Biochemist: The target is isoleucine--tRNA ligase from a marine sediment metagenome: MPGYVVSSEGNYAVAVPTEISPELASEGMAREIVHRLQIMRRSAGFDIADYIVTYYQGEAYVRQVMEEFADYIKQETLSKELVEGVPEEDVFTESHKLGGYDILLGVRKGAVY

The starting antibody Fv, numbered sequentially along each chain, is: VH: EVKLVESEGGLVQPGSSMKFSCTASGFTFSDYDMAWVRQVPGKGLEWVANINPNGSKKDYLDSLKSRFIISRDNAKNILYLQMSSLKSEDTATYYCAREDYPYPMDYWGQGTTLTVSS VL: DIVMTQSQKFMSTSVGDRVSVTCKASQNIKNFLAWYQQKPGQSPKALIYSASRRLSGVPDRFTGSGSGTDFTLTINNVQSEDLAYFCQQLGSTMYTFGGGTKLEIK

Folding the sequences together gives this model.
Amino acid sequence: MPGYVVSSEGNYAVAVPTEISPELASEGMAREIVHRLQIMRRSAGFDIADYIVTYYQGEAYVRQVMEEFADYIKQETLSKELVEGVPEEDVFTESHKLGGYDILLGVRKGAVY
Amino acid sequence: EVKLVESEGGLVQPGSSMKFSCTASGFTFSDYDMAWVRQVPGKGLEWVANINPNGSKKDYLDSLKSRFIISRDNAKNILYLQMSSLKSEDTATYYCAREDYPYPMDYWGQGTTLTVSS
Amino acid sequence: DIVMTQSQKFMSTSVGDRVSVTCKASQNIKNFLAWYQQKPGQSPKALIYSASRRLSGVPDRFTGSGSGTDFTLTINNVQSEDLAYFCQQLGSTMYTFGGGTKLEIK
Repeated sequence: MPGYVVSSEGNYAVAVPTEISPELASEGMAREIVHRLQIMRRSAGFDIADYIVTYYQGEAYVRQVMEEFADYIKQETLSKELVEGVPEEDVFTESHKLGGYDILLGVRKGAVY
Repeated sequence: EVKLVESEGGLVQPGSSMKFSCTASGFTFSDYDMAWVRQVPGKGLEWVANINPNGSKKDYLDSLKSRFIISRDNAKNILYLQMSSLKSEDTATYYCAREDYPYPMDYWGQGTTLTVSS
Repeated sequence: DIVMTQSQKFMSTSVGDRVSVTCKASQNIKNFLAWYQQKPGQSPKALIYSASRRLSGVPDRFTGSGSGTDFTLTINNVQSEDLAYFCQQLGSTMYTFGGGTKLEIK
């Protein structure tokens, strides 16, 4: 089976996945992005219940993940918007490298409007 | 597999100092907030301290700020708790835990026991 | 400071029963509450976050409910002896735990 490693002990064998499908890799990337955003919210001193605006910038793959998992990311991070682009200077930002892709993330407290 | 292993506990006298370590494996340690939580036998849990990924922010239970210091060595994947001026009320099992803010602590060590007795 | 109160320290029950464990916060904490299970001699294990959302791998016989100040963990089909359940307020600067509720299986 492609993407699996077979291990045998005694009278049975166990298959364990060795590579991640494109769908699982994108889902994993979205979870990592959520994780980074949550740390950023805490580091910026936001209250656990504060709604935010999230900024992101990266290659096309990063854009694709942010679009595909937008509802998930917004719900988990209490983001009212996910905005592509470099944020203004007074926004808390961090640069990360996830899965070989450079990603700029930003968070600020804000009104939904 | 995420794994957290605390150093051996001990029996010490009041006024002593002691340092616990917690060795982490199975995850990128430098990406996570970490915490110490303690539990008096047969009683509830008490959050002791936490530290952010790069070690620049540390928070403590107010009553412990003057005596306890949390720190981390990201090159060695070790979390520390330095305890000084120990009192009998510090007797507890101490757990190393991985934070997943704002979610609950998802991985805990097996705990290490400090007994402070004359 | 927020105080988390679990008014029943012990609850008697039997295997297969449905049990409700309660937790009260001294202030409105919205849905920022977690539930943990602790077996004798073991470290705590998280079950529920955001008052009602199960963590991955947690059986659906565990159900969290409530918001504001009053929270309930409902356990269907009780299966183990001497388990403890405790709640935790989730916050930005401080974590507080309830005193815990131990199930005593008859």

Structural biologist: All structures and binding effects here are inferred by computation rather than measured.

Biochemist: What happens to affinity when light-chain L90N is introduced?

Structural biologist: Predicted affinity falls. Light-chain Leu90 only grazes target Ile48, yet with asparagine there is no reliable pose. So faint a contact hardly explains that, though leucine may help shape its loop.

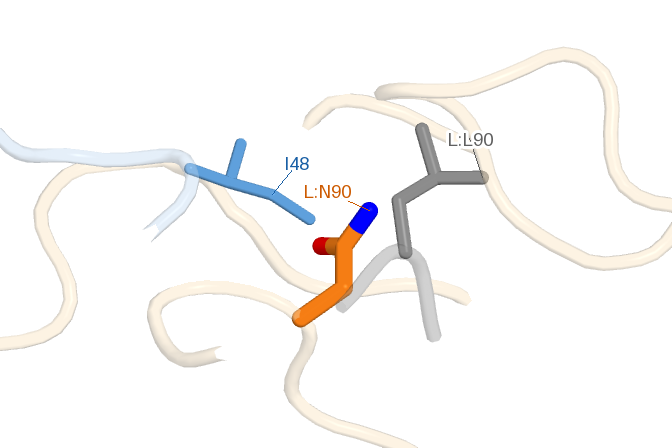
Light-chain L90N beside target Ile48, with the old side chain gray, the new one orange and the target blue. These views use one predicted model apiece and draw its polar contacts as dashes; the description keeps to bonds found in a majority of the models.

Biochemist: Verdict on light-chain Y95D?

Structural biologist: Detrimental, by prediction. Light-chain Tyr95 hydrogen-bonds to target Arg42, and the aspartate candidate cannot be placed with confidence. Its charge suits arginine, but it may be too short to reach.

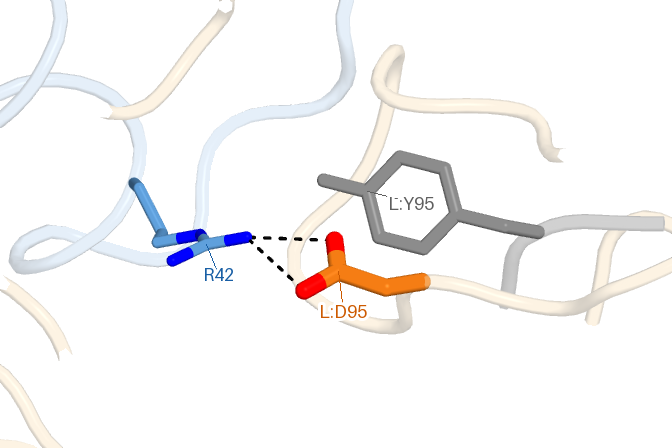
Light-chain Y95D with target Arg42.

Biochemist: Is heavy-chain Y103F worth making?

Structural biologist: Probably not; binding is predicted to fall. Heavy-chain Tyr103 hydrogen-bonds to target Glu76. Phenylalanine keeps the ring without the hydroxyl, and the pose becomes uncertain, suggesting that this bond matters.

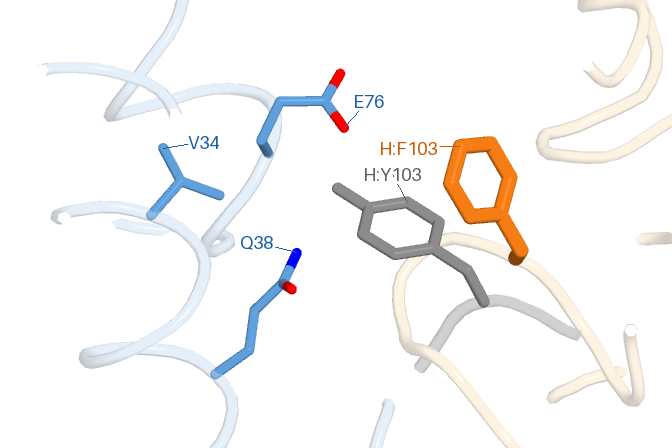
Heavy-chain Y103F with target Val34, Gln38 and Glu76.

Biochemist: Does binding go down after heavy-chain D59Y?

Structural biologist: No, it is predicted to go up, and this candidate becomes the baseline. Neither aspartate nor tyrosine at this CDR-H2 position holds a steady contact with the target, so the contacts leave the gain unexplained.

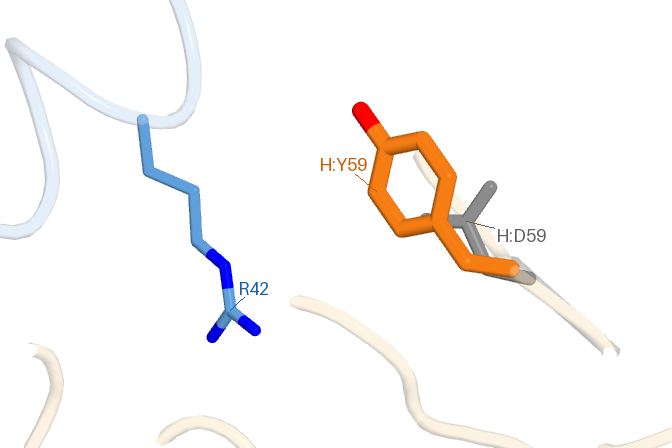
Heavy-chain D59Y with target Arg42.

Biochemist: Is the candidate with heavy-chain K57W and E99Y worse than the baseline?

Structural biologist: Yes, far worse in the predictions. Heavy-chain Lys57 hydrogen-bonds to the backbone of target Ser43, and heavy-chain Glu99 forms a salt bridge with target Arg42. With bulky aromatics replacing both charged residues, no dependable pose emerges. Either change, or both, could be responsible.

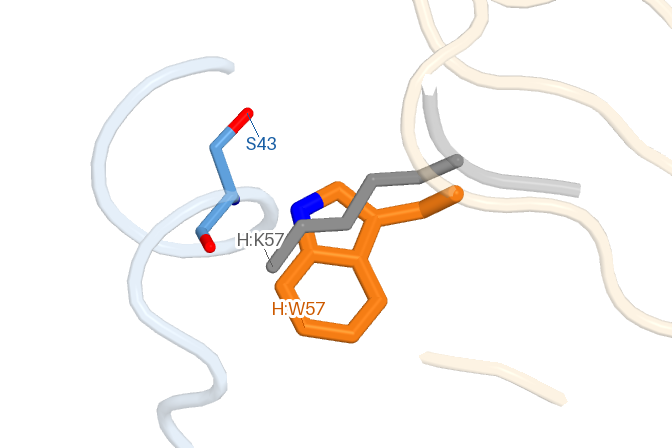
Heavy-chain K57W, overlaid on the earlier design's pose, with target Ser43.

Biochemist: Would light-chain Y95Q leave binding unaffected?

Structural biologist: No, binding is expected to drop. Where light-chain Tyr95 hydrogen-bonds to target Arg42, glutamine merely brushes it. Since aspartate also loses ground, a polar group alone seems insufficient; the rigid ring probably holds the hydroxyl where it is needed.

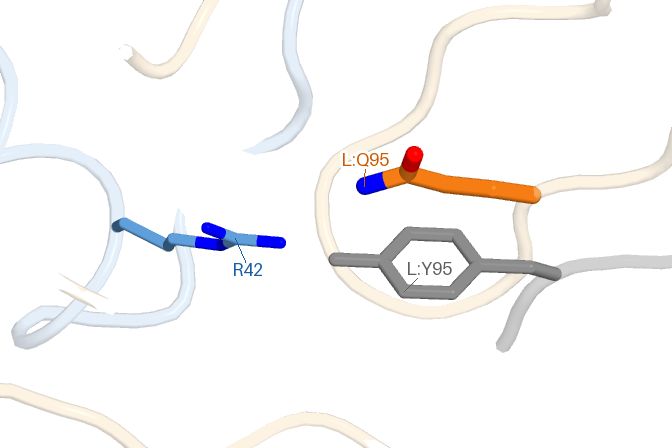
Light-chain Y95Q with target Arg42.

Biochemist: What does heavy-chain Y101F do to affinity?

Structural biologist: Computed affinity falls sharply. Heavy-chain Tyr101, in CDR-H3, nestles against target Gln38, Arg42 and Ile48, while the phenylalanine candidate has no convincing placement. Only the hydroxyl is removed, so this site appears to need a polar tip on the ring.

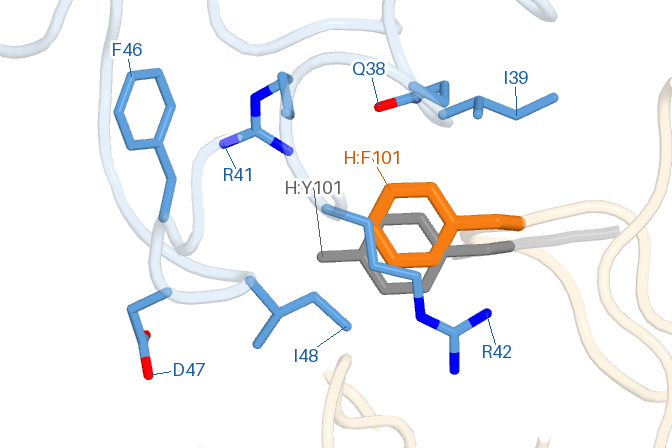
Heavy-chain Y101F, overlaid on the earlier design's pose, with target residues including Gln38, Arg42, Phe46 and Ile48.

Biochemist: And the verdict on heavy-chain D33Y?

Structural biologist: Strongly detrimental, as modelled. Heavy-chain Asp33, in CDR-H1, makes a salt bridge with target Arg42, and tyrosine leaves the complex unresolved. A large neutral ring may crowd the arginine while giving up the charge pairing.

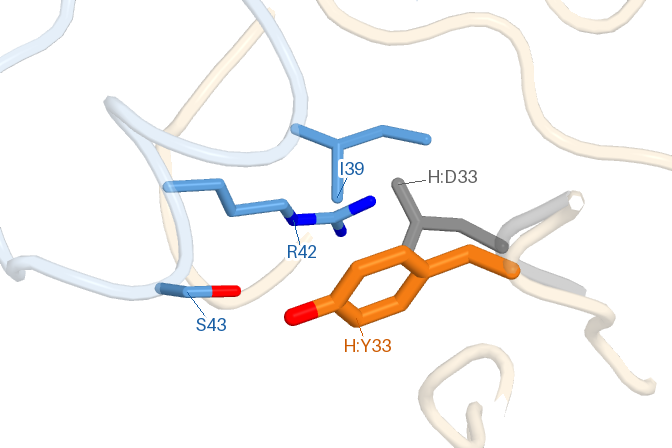
Heavy-chain D33Y with target Ile39, Arg42 and Ser43.

Biochemist: How about heavy-chain D33S with P53A? Worth it?

Structural biologist: Not for binding; little difference is expected, so the baseline stays. Heavy-chain Ser33 trades the salt bridge to target Arg42 for a hydrogen bond, and heavy-chain Ala53 only skims target Ile39, where proline rests firmly. Heavy-chain Lys57 also loses its bond to the target Ser43 backbone. New packing may compensate: heavy-chain Asp31 meets target Ile39, and heavy-chain Asn52 and Tyr59 meet Arg42.

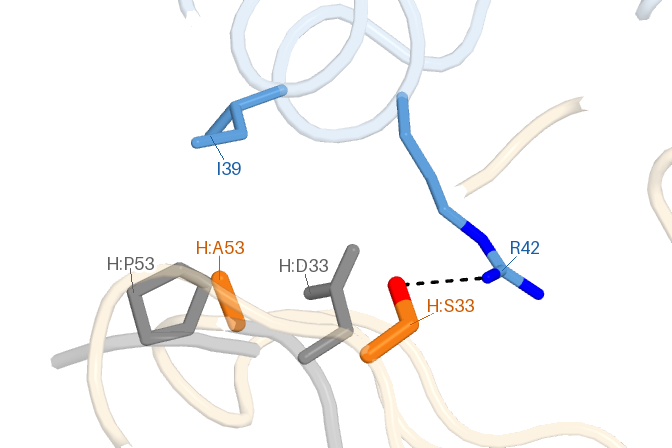
Heavy-chain D33S and P53A with target Ile39 and Arg42.

Biochemist: Does binding decline with heavy-chain D33E and P102D together?

Structural biologist: Yes, the predicted decline is steep. In the baseline, heavy-chain Asp33 pairs with target Arg42, and heavy-chain Pro102 lies against target Gln38 and Ile48. The candidate has no trustworthy pose. A carboxylate near the target's hydrophobic Ile48 and acidic Glu76 could be costly, but this pair doesn't separate the two changes.

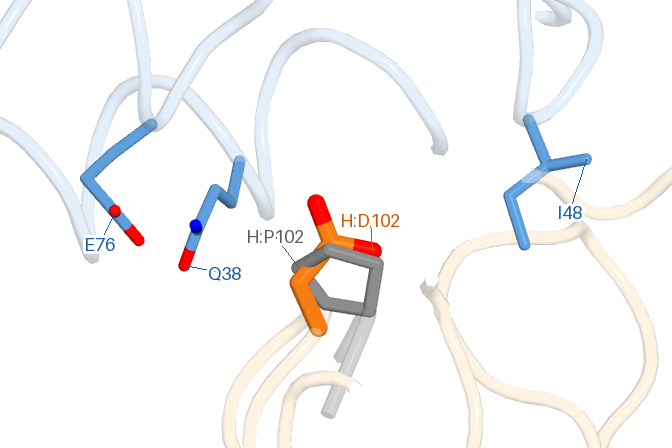
Heavy-chain P102D with target Gln38, Ile48 and Glu76.

Biochemist: Is heavy-chain Y101S worse than the baseline?

Structural biologist: Yes, predicted binding is much worse. Serine is too small to fill the space heavy-chain Tyr101 occupies among target Gln38, Arg42 and Ile48, and the binder's placement becomes doubtful. Together with phenylalanine, this suggests that both the ring and its hydroxyl count.

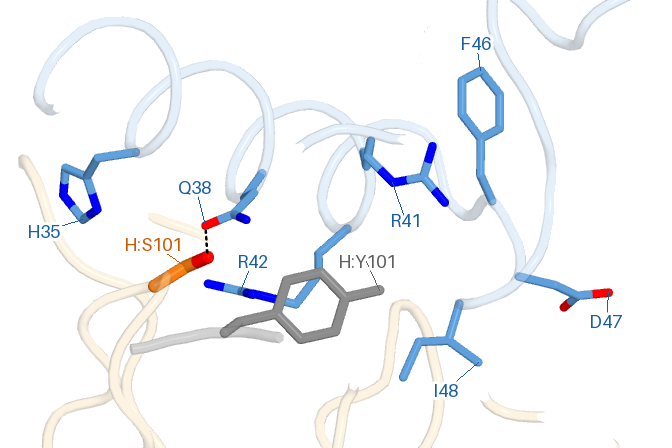
Heavy-chain Y101S with target residues including Gln38, Arg42 and Ile48.

Biochemist: Is it true that light-chain S92T leaves binding unaffected?

Structural biologist: Yes, essentially unaffected in the predictions, and serine stays. Either residue in CDR-L3 hydrogen-bonds through its backbone to target Arg42 and also bonds to the backbone of target Phe46 and Ile48. Threonine keeps the hydroxyl, and its extra methyl apparently adds little.

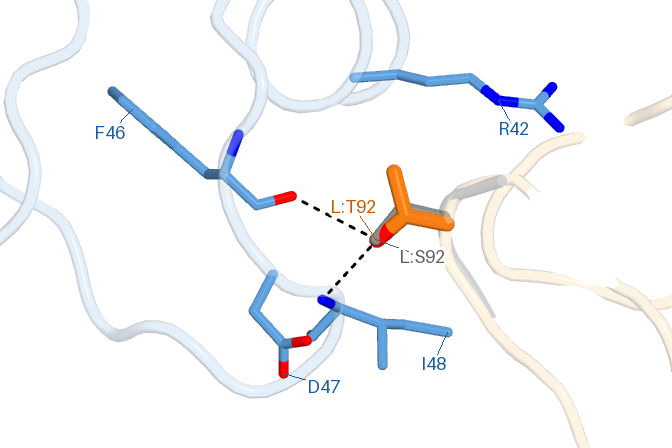
Light-chain S92T with target Arg42, Phe46, Asp47 and Ile48.

Biochemist: What happens to affinity with heavy-chain P102Y?

Structural biologist: Predicted affinity rises, and the change joins D59Y in the baseline. Proline contacts target Gln38 and Ile48; tyrosine keeps Gln38 and exchanges Ile48 for target Glu76 and Leu78. Its larger ring plausibly covers surface that proline cannot reach.

Other contacts shift too. Heavy-chain Asp100 gains a hydrogen bond to target His35, while heavy-chain Asp31 loses its backbone bond there and settles against target Ile39, which heavy-chain Pro53 releases. Heavy-chain Tyr101 adds packing with target Arg41, and heavy-chain Lys57 loses its bond to target Ser43. The gain may reflect this whole rearrangement.

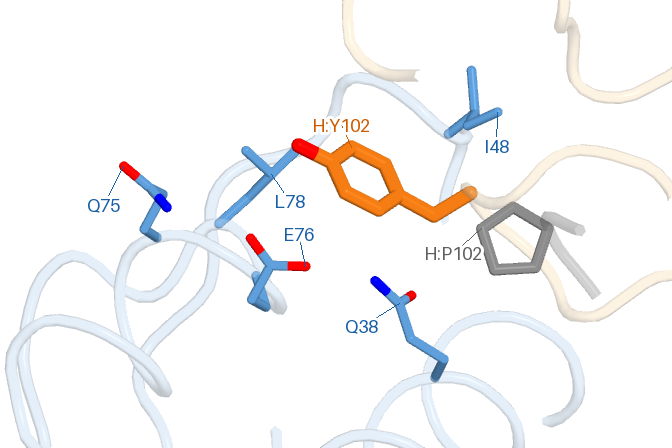
Heavy-chain P102Y with target Gln38, Ile48, Gln75, Glu76 and Leu78.

Biochemist: Verdict on light-chain F32Y plus Y95T?

Structural biologist: Predicted to be highly detrimental. Light-chain Phe32 covers a hydrophobic patch of target Ile48, Ala49 and Leu78, and light-chain Tyr95 hydrogen-bonds to target Arg42. With both changed, no clear binding arrangement appears. The added hydroxyl may suit that patch poorly, or threonine may fall short of the arginine; neither effect is isolated.

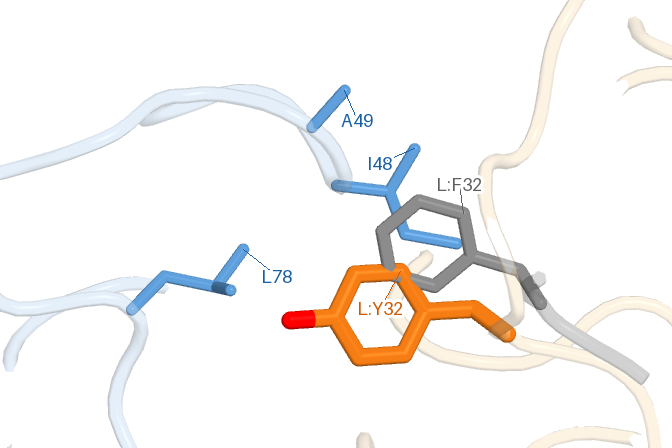
Light-chain F32Y with target Ile48, Ala49 and Leu78.

Biochemist: Would heavy-chain Y59M be worthwhile?

Structural biologist: Probably not; a large loss of binding is predicted. Heavy-chain Tyr59 has only glancing contact with target Arg42 in this baseline, yet methionine leaves the pose unsettled. The aromatic ring may matter, but that contact doesn't account for so large an effect.

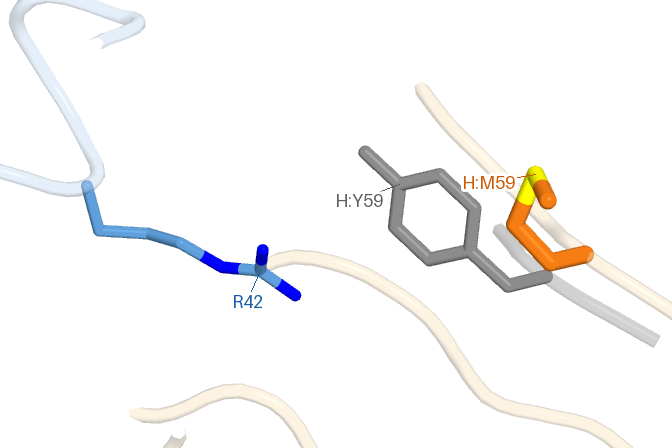
Heavy-chain Y59M, overlaid on the earlier design's pose, with target Arg42.

Biochemist: After heavy-chain D33E and E99Q, does binding go down?

Structural biologist: No, predicted binding goes up greatly, making this the new baseline. Heavy-chain Glu33 keeps aspartate's salt bridge to target Arg42, and heavy-chain Tyr59 now packs against that arginine. Heavy-chain Glu99 has already lost its steady target contact in the preceding baseline, and Gln99 makes none either.

The longer Glu33 may position the arginine better, while glutamine may relieve an unpaired charge. Neither change earns the credit alone. D33E also appears in the poorly ranked candidate with P102D, so the accompanying residues evidently matter.

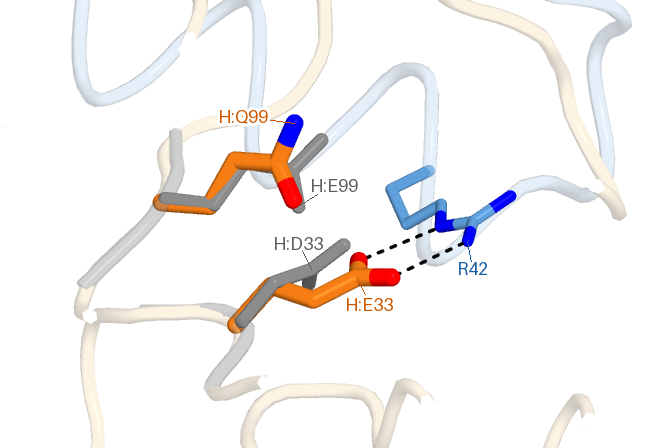
Heavy-chain D33E and E99Q with target Arg42.

Biochemist: Which design is best overall?

Structural biologist: The one carrying heavy-chain D33E, D59Y, E99Q and P102Y, with the light chain unchanged. It is predicted to bind far better than the start, with a confidently modelled interface: VH: EVKLVESEGGLVQPGSSMKFSCTASGFTFSDYEMAWVRQVPGKGLEWVANINPNGSKKYYLDSLKSRFIISRDNAKNILYLQMSSLKSEDTATYYCARQDYYYPMDYWGQGTTLTVSS VL: DIVMTQSQKFMSTSVGDRVSVTCKASQNIKNFLAWYQQKPGQSPKALIYSASRRLSGVPDRFTGSGSGTDFTLTINNVQSEDLAYFCQQLGSTMYTFGGGTKLEIK

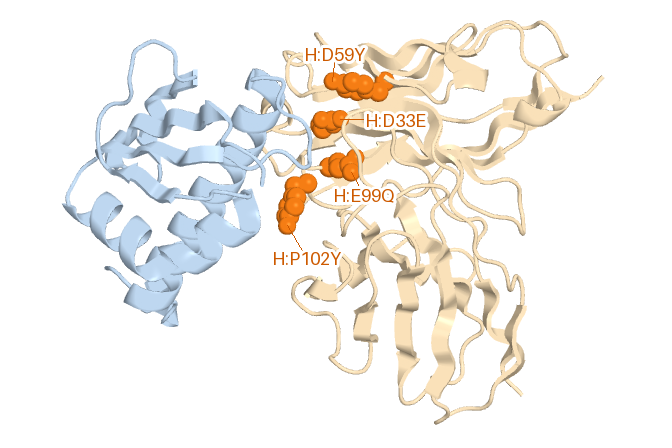
The whole final complex, with the target pale blue, the binder pale orange and side chains that differ from the start as orange spheres.

Biochemist: So what does this target want from a binder?

Structural biologist: The predictions favor surrounding target Arg42 with a salt bridge from heavy-chain Glu33, packing from heavy-chain Tyr59 and hydrogen bonds from light-chain Tyr95 and the light-chain Ser92 backbone. Threonine serves about as well at light-chain 92, and neutral glutamine at heavy-chain 99 is favored together with Glu33.

They also favor a run of heavy-chain tyrosines. Tyr101 fits among target Gln38, Arg42 and Ile48 and bonds to the target backbone at Phe46 and Ile48, Tyr102 reaches target Glu76 and Leu78, and Tyr103 hydrogen-bonds to Glu76. In the best design, light-chain Tyr49 and Arg53 also engage that glutamate, while light-chain Phe32 covers the hydrophobic patch around target Ile48.

They argue against removing the hydroxyl at heavy-chain 101 or 103, shrinking heavy-chain Tyr101 or light-chain Tyr95, and placing tyrosine at heavy-chain 33, methionine at heavy-chain 59 or asparagine at light-chain 90.